Interviewer: The target is an SH3b domain-containing protein from Sphingopyxis: MLSMTTALALAMQTAAVPAPPACPAGLAAGSARIWVYSAPSAGARKTAKLRPGSPLFICNANAGWLYVLYRDRRHSCPGTAAGLDLRYTSTCASGWLPRHRVAIVSR

The starting antibody Fv, numbered sequentially along each chain, is: VH: QVQLQQSGPDVVRPGVSVKISCKGSGYTFNFYSVHWVKQSHAKSLEWIGVIILIDDYIKYNQKFKGKAAITVDKSSSTAYLELARLTSEDSAIYYCASNSPLDGLRYWGQGTSVTVSS VL: DIVLTQSPATLSVTPGDSVSLSCRASQTISNFLHWYQQKSHESPRLLIKYANTLASGIPSRFSGSGSGTDFTLSINSVETEDFGMYFCQQEYSFPLTFGAGTKLELK

Structure prediction before any mutation:
């Protein structure tokens, strides 16, 4: 396995390559835990609570909300700092967070 | 490449309805949101609503409730906008548009002209 | 509903001029503002996302600034291909709304 060659090739392609179907990586921001919501609305049902620094994968955005995928006890969610491949989204827990509660990690 | 292909122009009489299609291709359609936007003769843009395909969430602009209905056929990667009880005020170009994560409305259909005439 | 007020309504310029277009929101929208260009007989094209980030494939002569309620789109050295309509759009809350646009035209 020539992982250094593969990593170098990916770095050489950063400017012009159309994004593969992937969700960018982020982290739960702030100093307090944050609720996860069932819809992009503050009135929506709360479905989970995340700790600051929890890894997230950002798969949609609407009206100041981010749709995030994440690991929990029942979900492996095999993303990295480079993001989450869309083929693995069914392995994740998911929900909506306010955008200001997410720090973007990957570009 | 992501592409949004809309159905062709319609000329219709007042009081009927019209259904506009927006077929997506390229990336996985079900991971985007599909927005509908009206552009009238004054060139103003009005947001009609969105279907967020990941969780089947639909939100309408209140101004278009009762006028517009948004549906989707995920198996054919096609979203639809139905406009009911048309009047001359509904004559416009209608766009579908889609976002990817952390982008605005990055992808736009070519637009569908609807003309309501007697 | 969040009202976006664009000024001026029309801006007449000569190629090579540098210009600024204003968008003001009726309430704070943080950085949830996007800019679009629309040329005659074309669909809108995303120029600037989240107030100040250039969209993929957009020339560097375009830039955006501002946060809160006051936003600016700047074009450094206008080219003939830049003539057309420019719209701002907020993504802070539903319903999503657009400004009435600024027409950039040849003097």
């Amino acid at each position: 396995m020539l992982s250094m060659t593969t990593a170098l090739a990916l770095a050489m392609q950063t400017a012009a390559v159309p994004a593969p179907p992937a969700c960018p990586a982020g982290l739960a921001a702030g100093s307090a835990r944050i609720w996860v919501y069932s819809a992009p609305s503050a009135g929506a049902r709360k479905t989970a609570k995340l700790r600051p620094g929890s890894p997230l994968f950002i798969c949609n955005a609407n009206a100041g909300w981010l749709y995030v995928l994440y690991r929990d006890r029942r979900h492996s969610c095999p993303g990295t700092a480079a993001g989450l491949d869309l083929r693995y989204t069914s392995t994740c827990a998911s929900g909506w967070l306010p955008r200001h509660r997410v720090a973007i990690v990957s570009r | 490449q992501v592409q949004l292909q809309q159905s062709g122009p319609d000329v219709v009489r007042p009081g009927v309805s019209v259904k506009i299609s927006c077929k997506g291709s390229g990336y996985t359609f079900n991971f985007y949101s599909v927005h509908w936007v009206k552009q009238s003769h004054a060139k103003s843009l009005e947001w009609i609503g969105v279907i967020i395909l990941i969780d089947d969430y639909i939100k309408y602009n209140q101004k278009f409730k009762g006028k517009a209905a948004i549906t989707v056929d995920k198996s054919s990667s096609t979203a639809y906008l139905e406009l009911a009880r048309l009047t001359s005020e509904d004559s416009a170009i209608y766009y579908c548009a889609s976002n990817s994560p952390l982008d605005g409305l990055r992808y736009w259909g070519q637009g569908t002209s609807v003309t309501v005439s007697s | 509903d969040i009202v976006l007020t664009q000024s001026p309504a029309t801006l007449s310029v000569t190629p090579g001029d540098s210009v600024s277009l204003s968008c003001r929101a009726s309430q704070t929208i943080s950085n949830f503002l996007h800019w679009y260009q629309q040329k005659s007989h074309e669909s809108p094209r995303l120029l600037i996302k989240y107030a100040n980030t250039l969209a993929s494939g957009i020339p560097s002569r375009f830039s955006g600034s501002g946060s809160g309620t006051d936003f600016t789109l700047s074009i450094n050295s206008v080219e003939t291909e830049d003539f057309g309509m420019y719209f701002c759009q907020q993504e802070y809350s539903f319903p999503l709304t657009f400004g009435a646009g600024t027409k950039l035209e040849l003097k």

Designer: Every structure and every gain, loss or tie here is computed rather than measured.

Interviewer: Heavy-chain Leu102 rests against target Pro24, Ile58 and Ile104. If L102P were the only difference, would predicted binding remain the same?

Designer: No, it is predicted to decrease. No reliable pose emerges, but proline probably shortens the reach of this CDR-H3 position and constrains the loop.

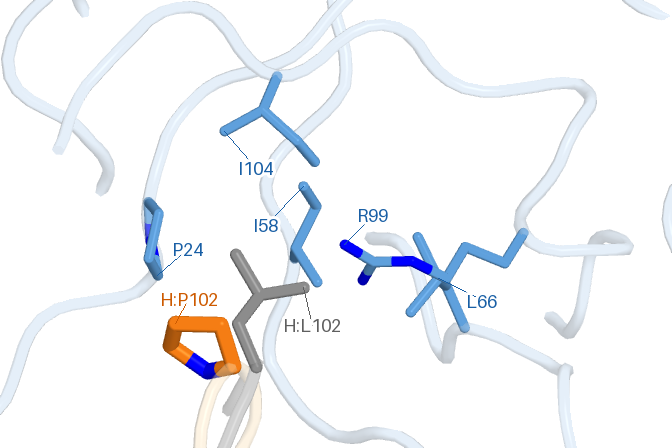
Heavy-chain L102P overlaid on the parent pose near target Pro24, Ile58 and Ile104, with the old side chain gray, the new orange and target residues blue. Only one of the repeated predictions is pictured each time, with dashes for its possible hydrogen bonds; the text goes by what most predictions agree on, which may be fewer bonds.

Interviewer: Heavy-chain His35 hydrogen-bonds to target Asn62. How would H35P change engagement?

Designer: It weakens predicted engagement. The new contacts are uncertain, but proline cannot supply that bond and may distort the backbone.

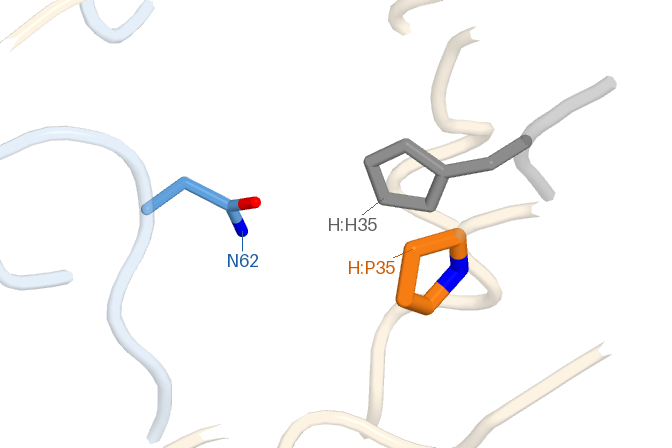
Heavy-chain H35P beside target Asn62.

Interviewer: Heavy-chain Ile52 lies against target Asn62 and Trp96. Would I52T be a step backward?

Designer: Yes, modelled binding worsens. The pose is unresolved, though smaller, more polar threonine plausibly covers the tryptophan less well.

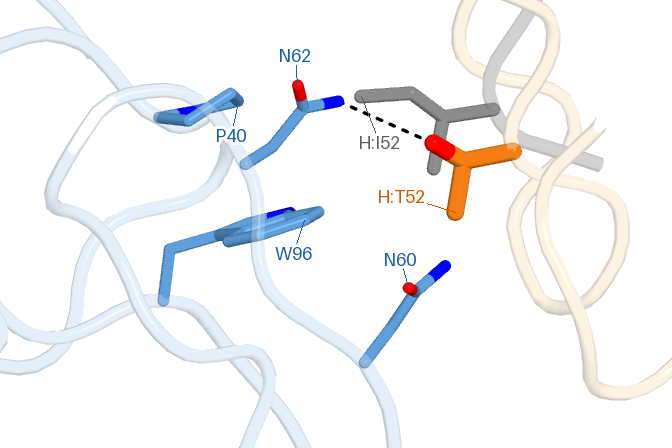
Heavy-chain I52T near target Asn62 and Trp96.

Interviewer: Back at heavy-chain Leu102, against target Pro24, Ile58 and Ile104, is the L102A variant predicted to bind more strongly?

Designer: No, it is predicted to bind more weakly. Without a dependable structure, I can only infer that a methyl group is too small for this hydrophobic patch.

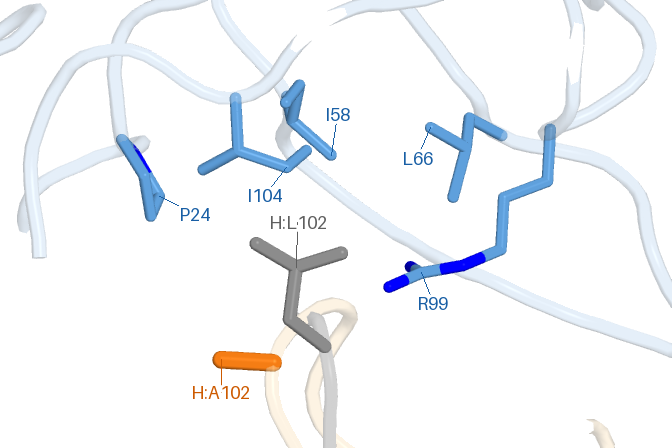
Heavy-chain L102A overlaid on the parent pose near target Pro24, Ile58 and Ile104.

Interviewer: Heavy-chain Ser33 hydrogen-bonds to target Asn60 and Asn62. Would the S33T variant be expected to bind less well?

Designer: Yes, weaker binding is predicted. Its placement is unclear; threonine keeps the hydroxyl, but its extra methyl may crowd the asparagines.

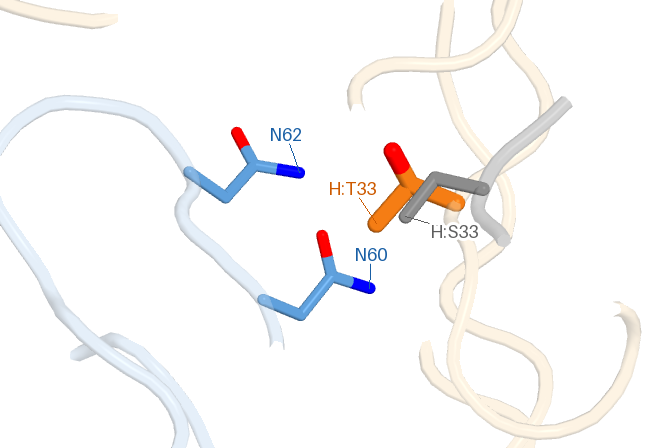
Heavy-chain S33T beside target Asn60 and Asn62.

Interviewer: Heavy-chain Ser100 has no consistent target contact. With S100W alone, would modelled binding stay the same?

Designer: No, it is predicted to increase. Tryptophan reaches target Pro21, while heavy-chain Pro101 gains contact with target Ile58 and Asn60. Aromatic rings pair well with proline, which may contribute. S100W joins the parent sequence.

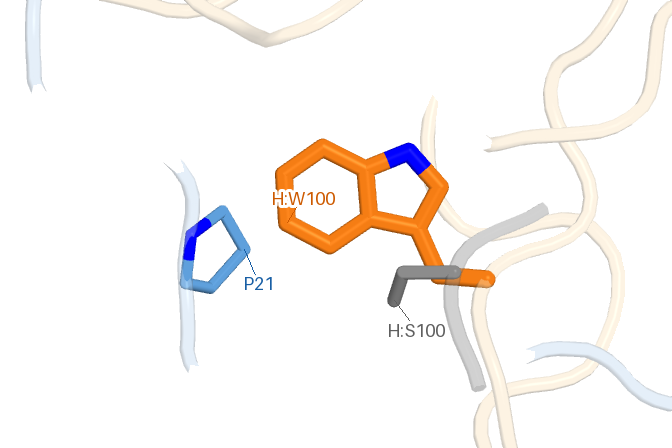
Heavy-chain S100W beside target Pro21.

Interviewer: Light-chain Phe94 touches target Ala63. How would F94N change engagement?

Designer: Computed engagement is about unchanged, so the parent sequence stays. Asparagine still touches Ala63, but hydrogen bonds disappear from heavy-chain Ser33 and His35 to target Asn62, and from light-chain Glu91 to target Ala63. The contacts don't explain the tie.

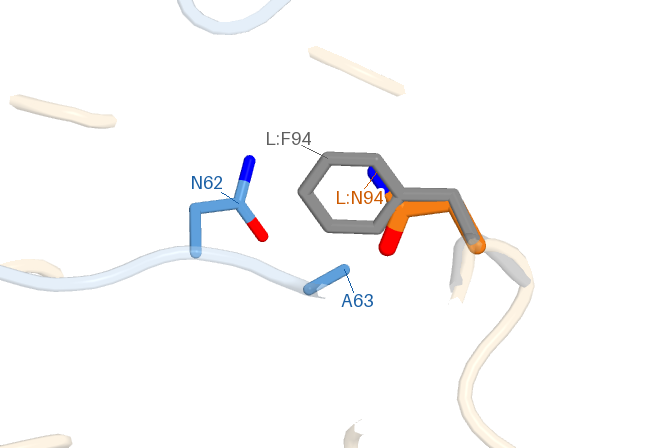
Light-chain F94N near target Asn62 and Ala63, with the parent overlaid on the variant's pose.

Interviewer: Light-chain Ala55 has no stable target contact, while light-chain Glu91 touches target Asn62 and hydrogen-bonds to the backbone of Ala63 and Gly64. Would A55Q with E91D be a step backward?

Designer: No, a large predicted step forward, and both enter the parent sequence. Gln55 makes no lasting contact either; Asp91 keeps both bonds but leaves Asn62. The shorter acid may fit this target loop better, but neither mutation can be credited alone.

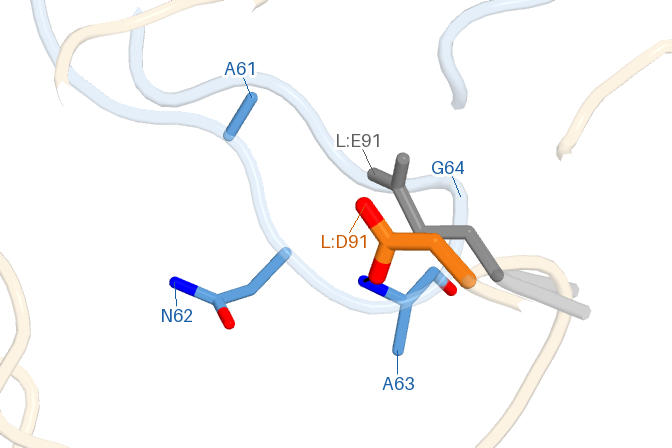
Light-chain E91D beside target Asn62, Ala63 and Gly64.

Interviewer: Heavy-chain Ile52 still meets target Asn62 and Trp96. Is the I52P variant predicted to bind more strongly?

Designer: No, its computed binding is far weaker. No trustworthy pose results; like threonine, proline may sacrifice hydrophobic contact, and it could also distort CDR-H2.

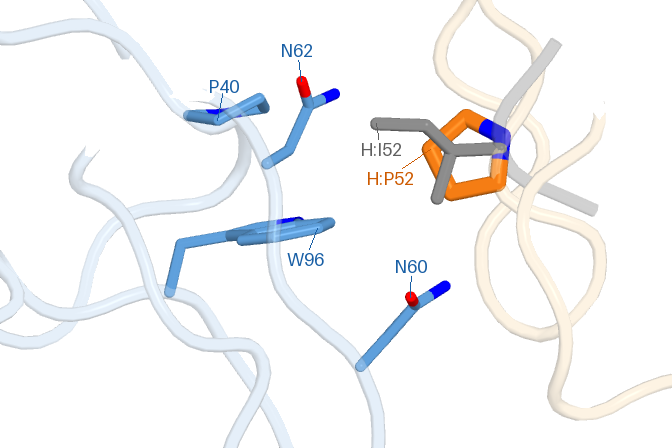
Heavy-chain I52P near target Asn62 and Trp96.

Interviewer: Heavy-chain L102T replaces the leucine facing target Pro24, Ile58 and Ile104. Would this variant be expected to bind less well than the parent sequence?

Designer: Yes, much weaker binding is predicted. Threonine only grazes target Ile58, Ala61 and Leu66, and seems too short and polar for the patch.

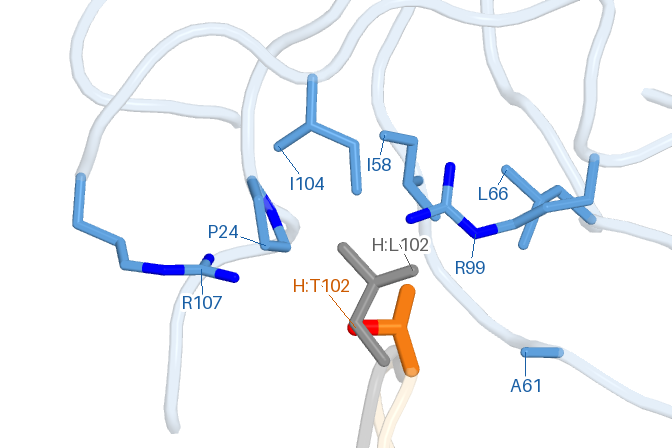
Heavy-chain L102T among target Pro24, Ile58, Ala61, Leu66 and Ile104.

Interviewer: Light-chain Tyr92 just brushes target Ala63 and Gly64. With only Y92H, would computed binding remain the same?

Designer: Yes, roughly, in the prediction. Histidine makes the same glancing contact, so little seems to depend on it. The parent sequence keeps tyrosine.

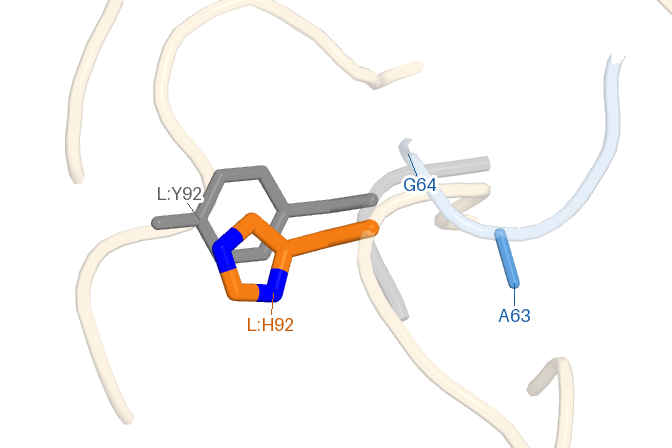
Light-chain Y92H near target Ala63 and Gly64.

Interviewer: How would heavy-chain L102R, replacing the leucine on the hydrophobic patch around target Ile104, change engagement?

Designer: It sharply weakens modelled engagement. The geometry is uncertain, but length alone apparently isn't enough: burying arginine's charge there would probably be costly.

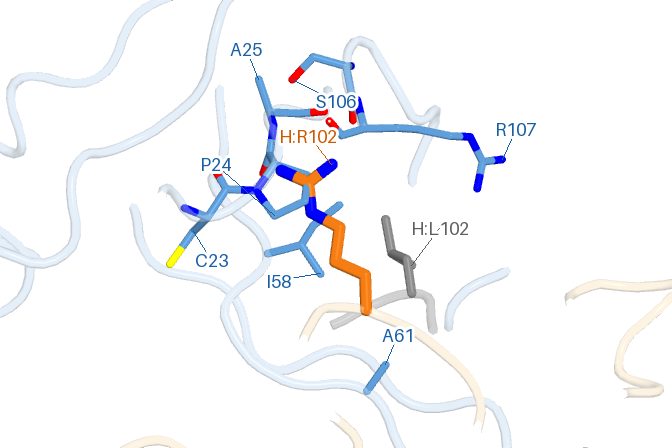
Heavy-chain L102R overlaid on the parent pose near target Pro24, Ile58 and Arg107.

Interviewer: Heavy-chain Pro101 sits against target Ile58, Cys59 and Asn60. Would P101V be a step backward?

Designer: No, a predicted step forward, and it joins the parent sequence. Valine keeps those contacts and adds target Pro24, although heavy-chain Leu102 loses Pro24 and Ile58. A branched side chain on a freer backbone may suit this target strand better.

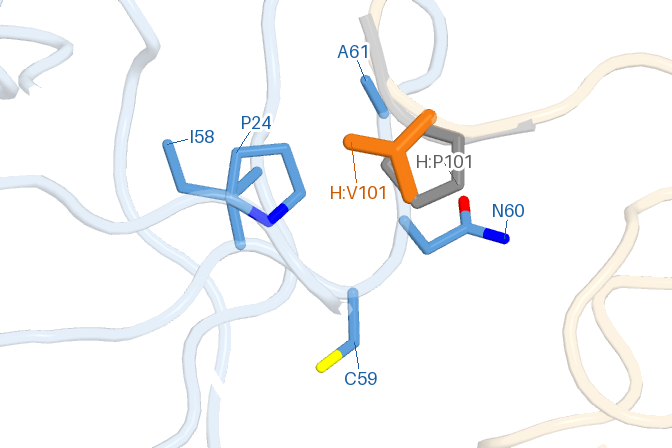
Heavy-chain P101V beside target Pro24, Ile58, Cys59 and Asn60.

Interviewer: Light-chain Phe94 now touches target Pro40 and Ala63. Is the F94Y variant predicted to bind more strongly?

Designer: No, it is predicted to bind far more weakly. Tyrosine keeps only Ala63, and heavy-chain His35 loses its bond to target Asn62. That bond also disappears with the tolerated asparagine, so the added hydroxyl's bulk may be the problem.

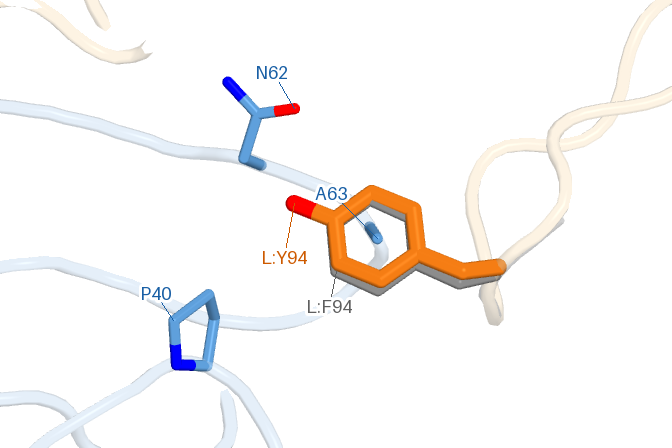
Light-chain F94Y near target Pro40, Asn62 and Ala63.

Interviewer: Heavy-chain Trp100 contacts target Pro21 and Leu86, and heavy-chain Val101 contacts target Pro24, Ile58, Cys59 and Asn60. Would W100M with V101L be expected to bind less well?

Designer: Yes, weaker binding is predicted. Methionine retains only Leu86. Leucine touches target Cys23, Pro24 and Cys59 and forms backbone hydrogen bonds with Cys59 and Ala61, while heavy-chain Leu102 regains target Ile58. The lost packing may outweigh these gains, but the mutations' effects cannot be separated.

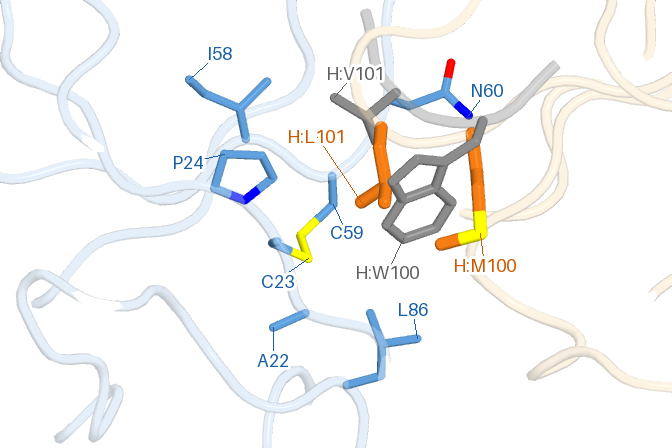
Heavy-chain W100M and V101L near target Cys23, Pro24, Cys59 and Leu86.

Interviewer: Light-chain Tyr92 still skims target Ala63 and Gly64. If Y92L were the only difference, would modelled binding hold steady?

Designer: Yes, predicted binding is comparable. Leucine's contact is equally faint, suggesting this position needs no ring. The parent sequence is unchanged.

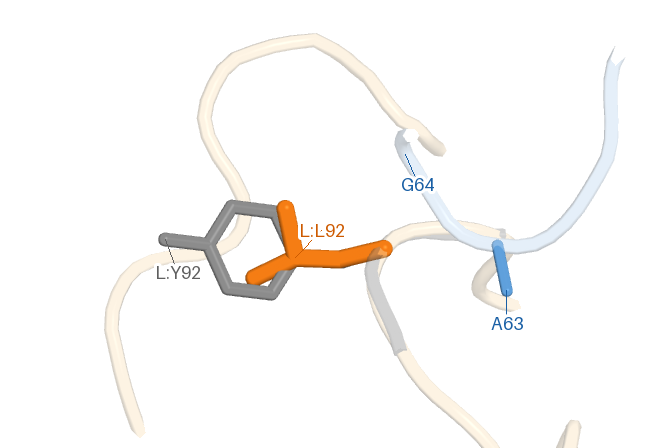
Light-chain Y92L near target Ala63 and Gly64.

Interviewer: Light-chain F94G removes the ring lying against target Pro40 and Ala63. How would that change engagement?

Designer: It greatly weakens computed engagement, leaving the pose in doubt. Glycine may forfeit the Ala63 contact that even asparagine keeps, and loosen CDR-L3.

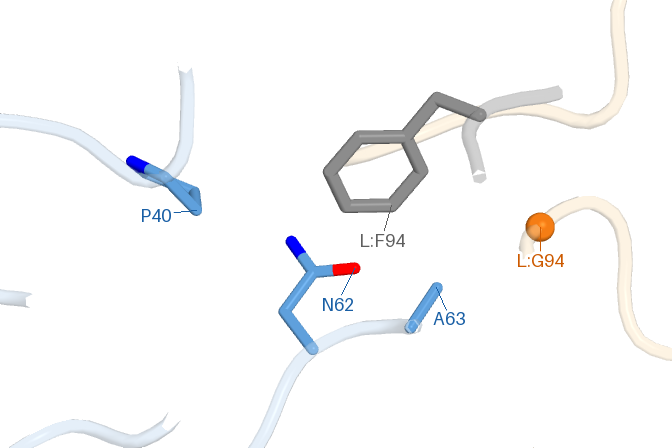
Light-chain F94G near target Pro40, Asn62 and Ala63.

Interviewer: Which design comes out best overall?

Designer: The one carrying heavy-chain S100W and P101V with light-chain A55Q and E91D. It has a confidently modelled interface and is predicted to bind far better than the start: VH: QVQLQQSGPDVVRPGVSVKISCKGSGYTFNFYSVHWVKQSHAKSLEWIGVIILIDDYIKYNQKFKGKAAITVDKSSSTAYLELARLTSEDSAIYYCASNWVLDGLRYWGQGTSVTVSS VL: DIVLTQSPATLSVTPGDSVSLSCRASQTISNFLHWYQQKSHESPRLLIKYANTLQSGIPSRFSGSGSGTDFTLSINSVETEDFGMYFCQQDYSFPLTFGAGTKLELK

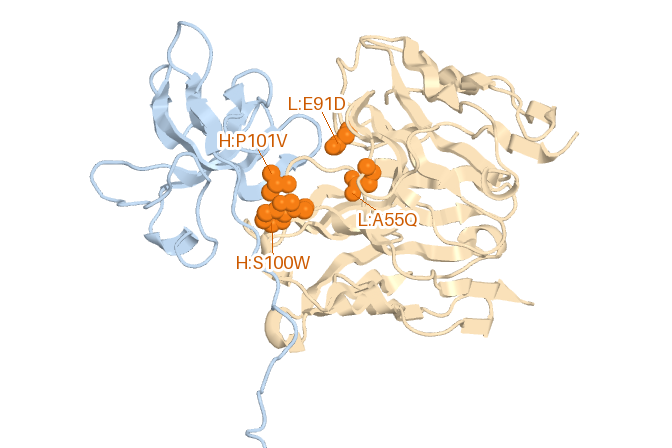
The whole final complex, with the target pale blue, the binder pale orange and side chains that differ from the start as orange spheres.

Interviewer: What does this target want from a binder?

Designer: The predictions favor compact polar partners for the target stretch from Asn60 to Gly64. Heavy-chain Ser33 and His35 hydrogen-bond to its asparagines, while heavy-chain Asn99 and light-chain Asp91 bond to its backbone.

Around that center, they favor fitted hydrophobic side chains on the heavy chain: Trp100 against target Pro21 and Leu86, Val101 against target Pro24 and Ile58, Leu102 against target Ile104, and Ile52 against target Trp96. Light-chain position 94 accepts phenylalanine or asparagine beside target Ala63, and light-chain position 92 tolerates tyrosine, histidine or leucine.

They disfavor proline at heavy-chain positions 35, 52 and 102, threonine at 33 or 52, small, polar or charged replacements at 102, and methionine at 100 paired with leucine at 101. At light-chain position 94, they argue against both enlarging the side chain to tyrosine and removing it.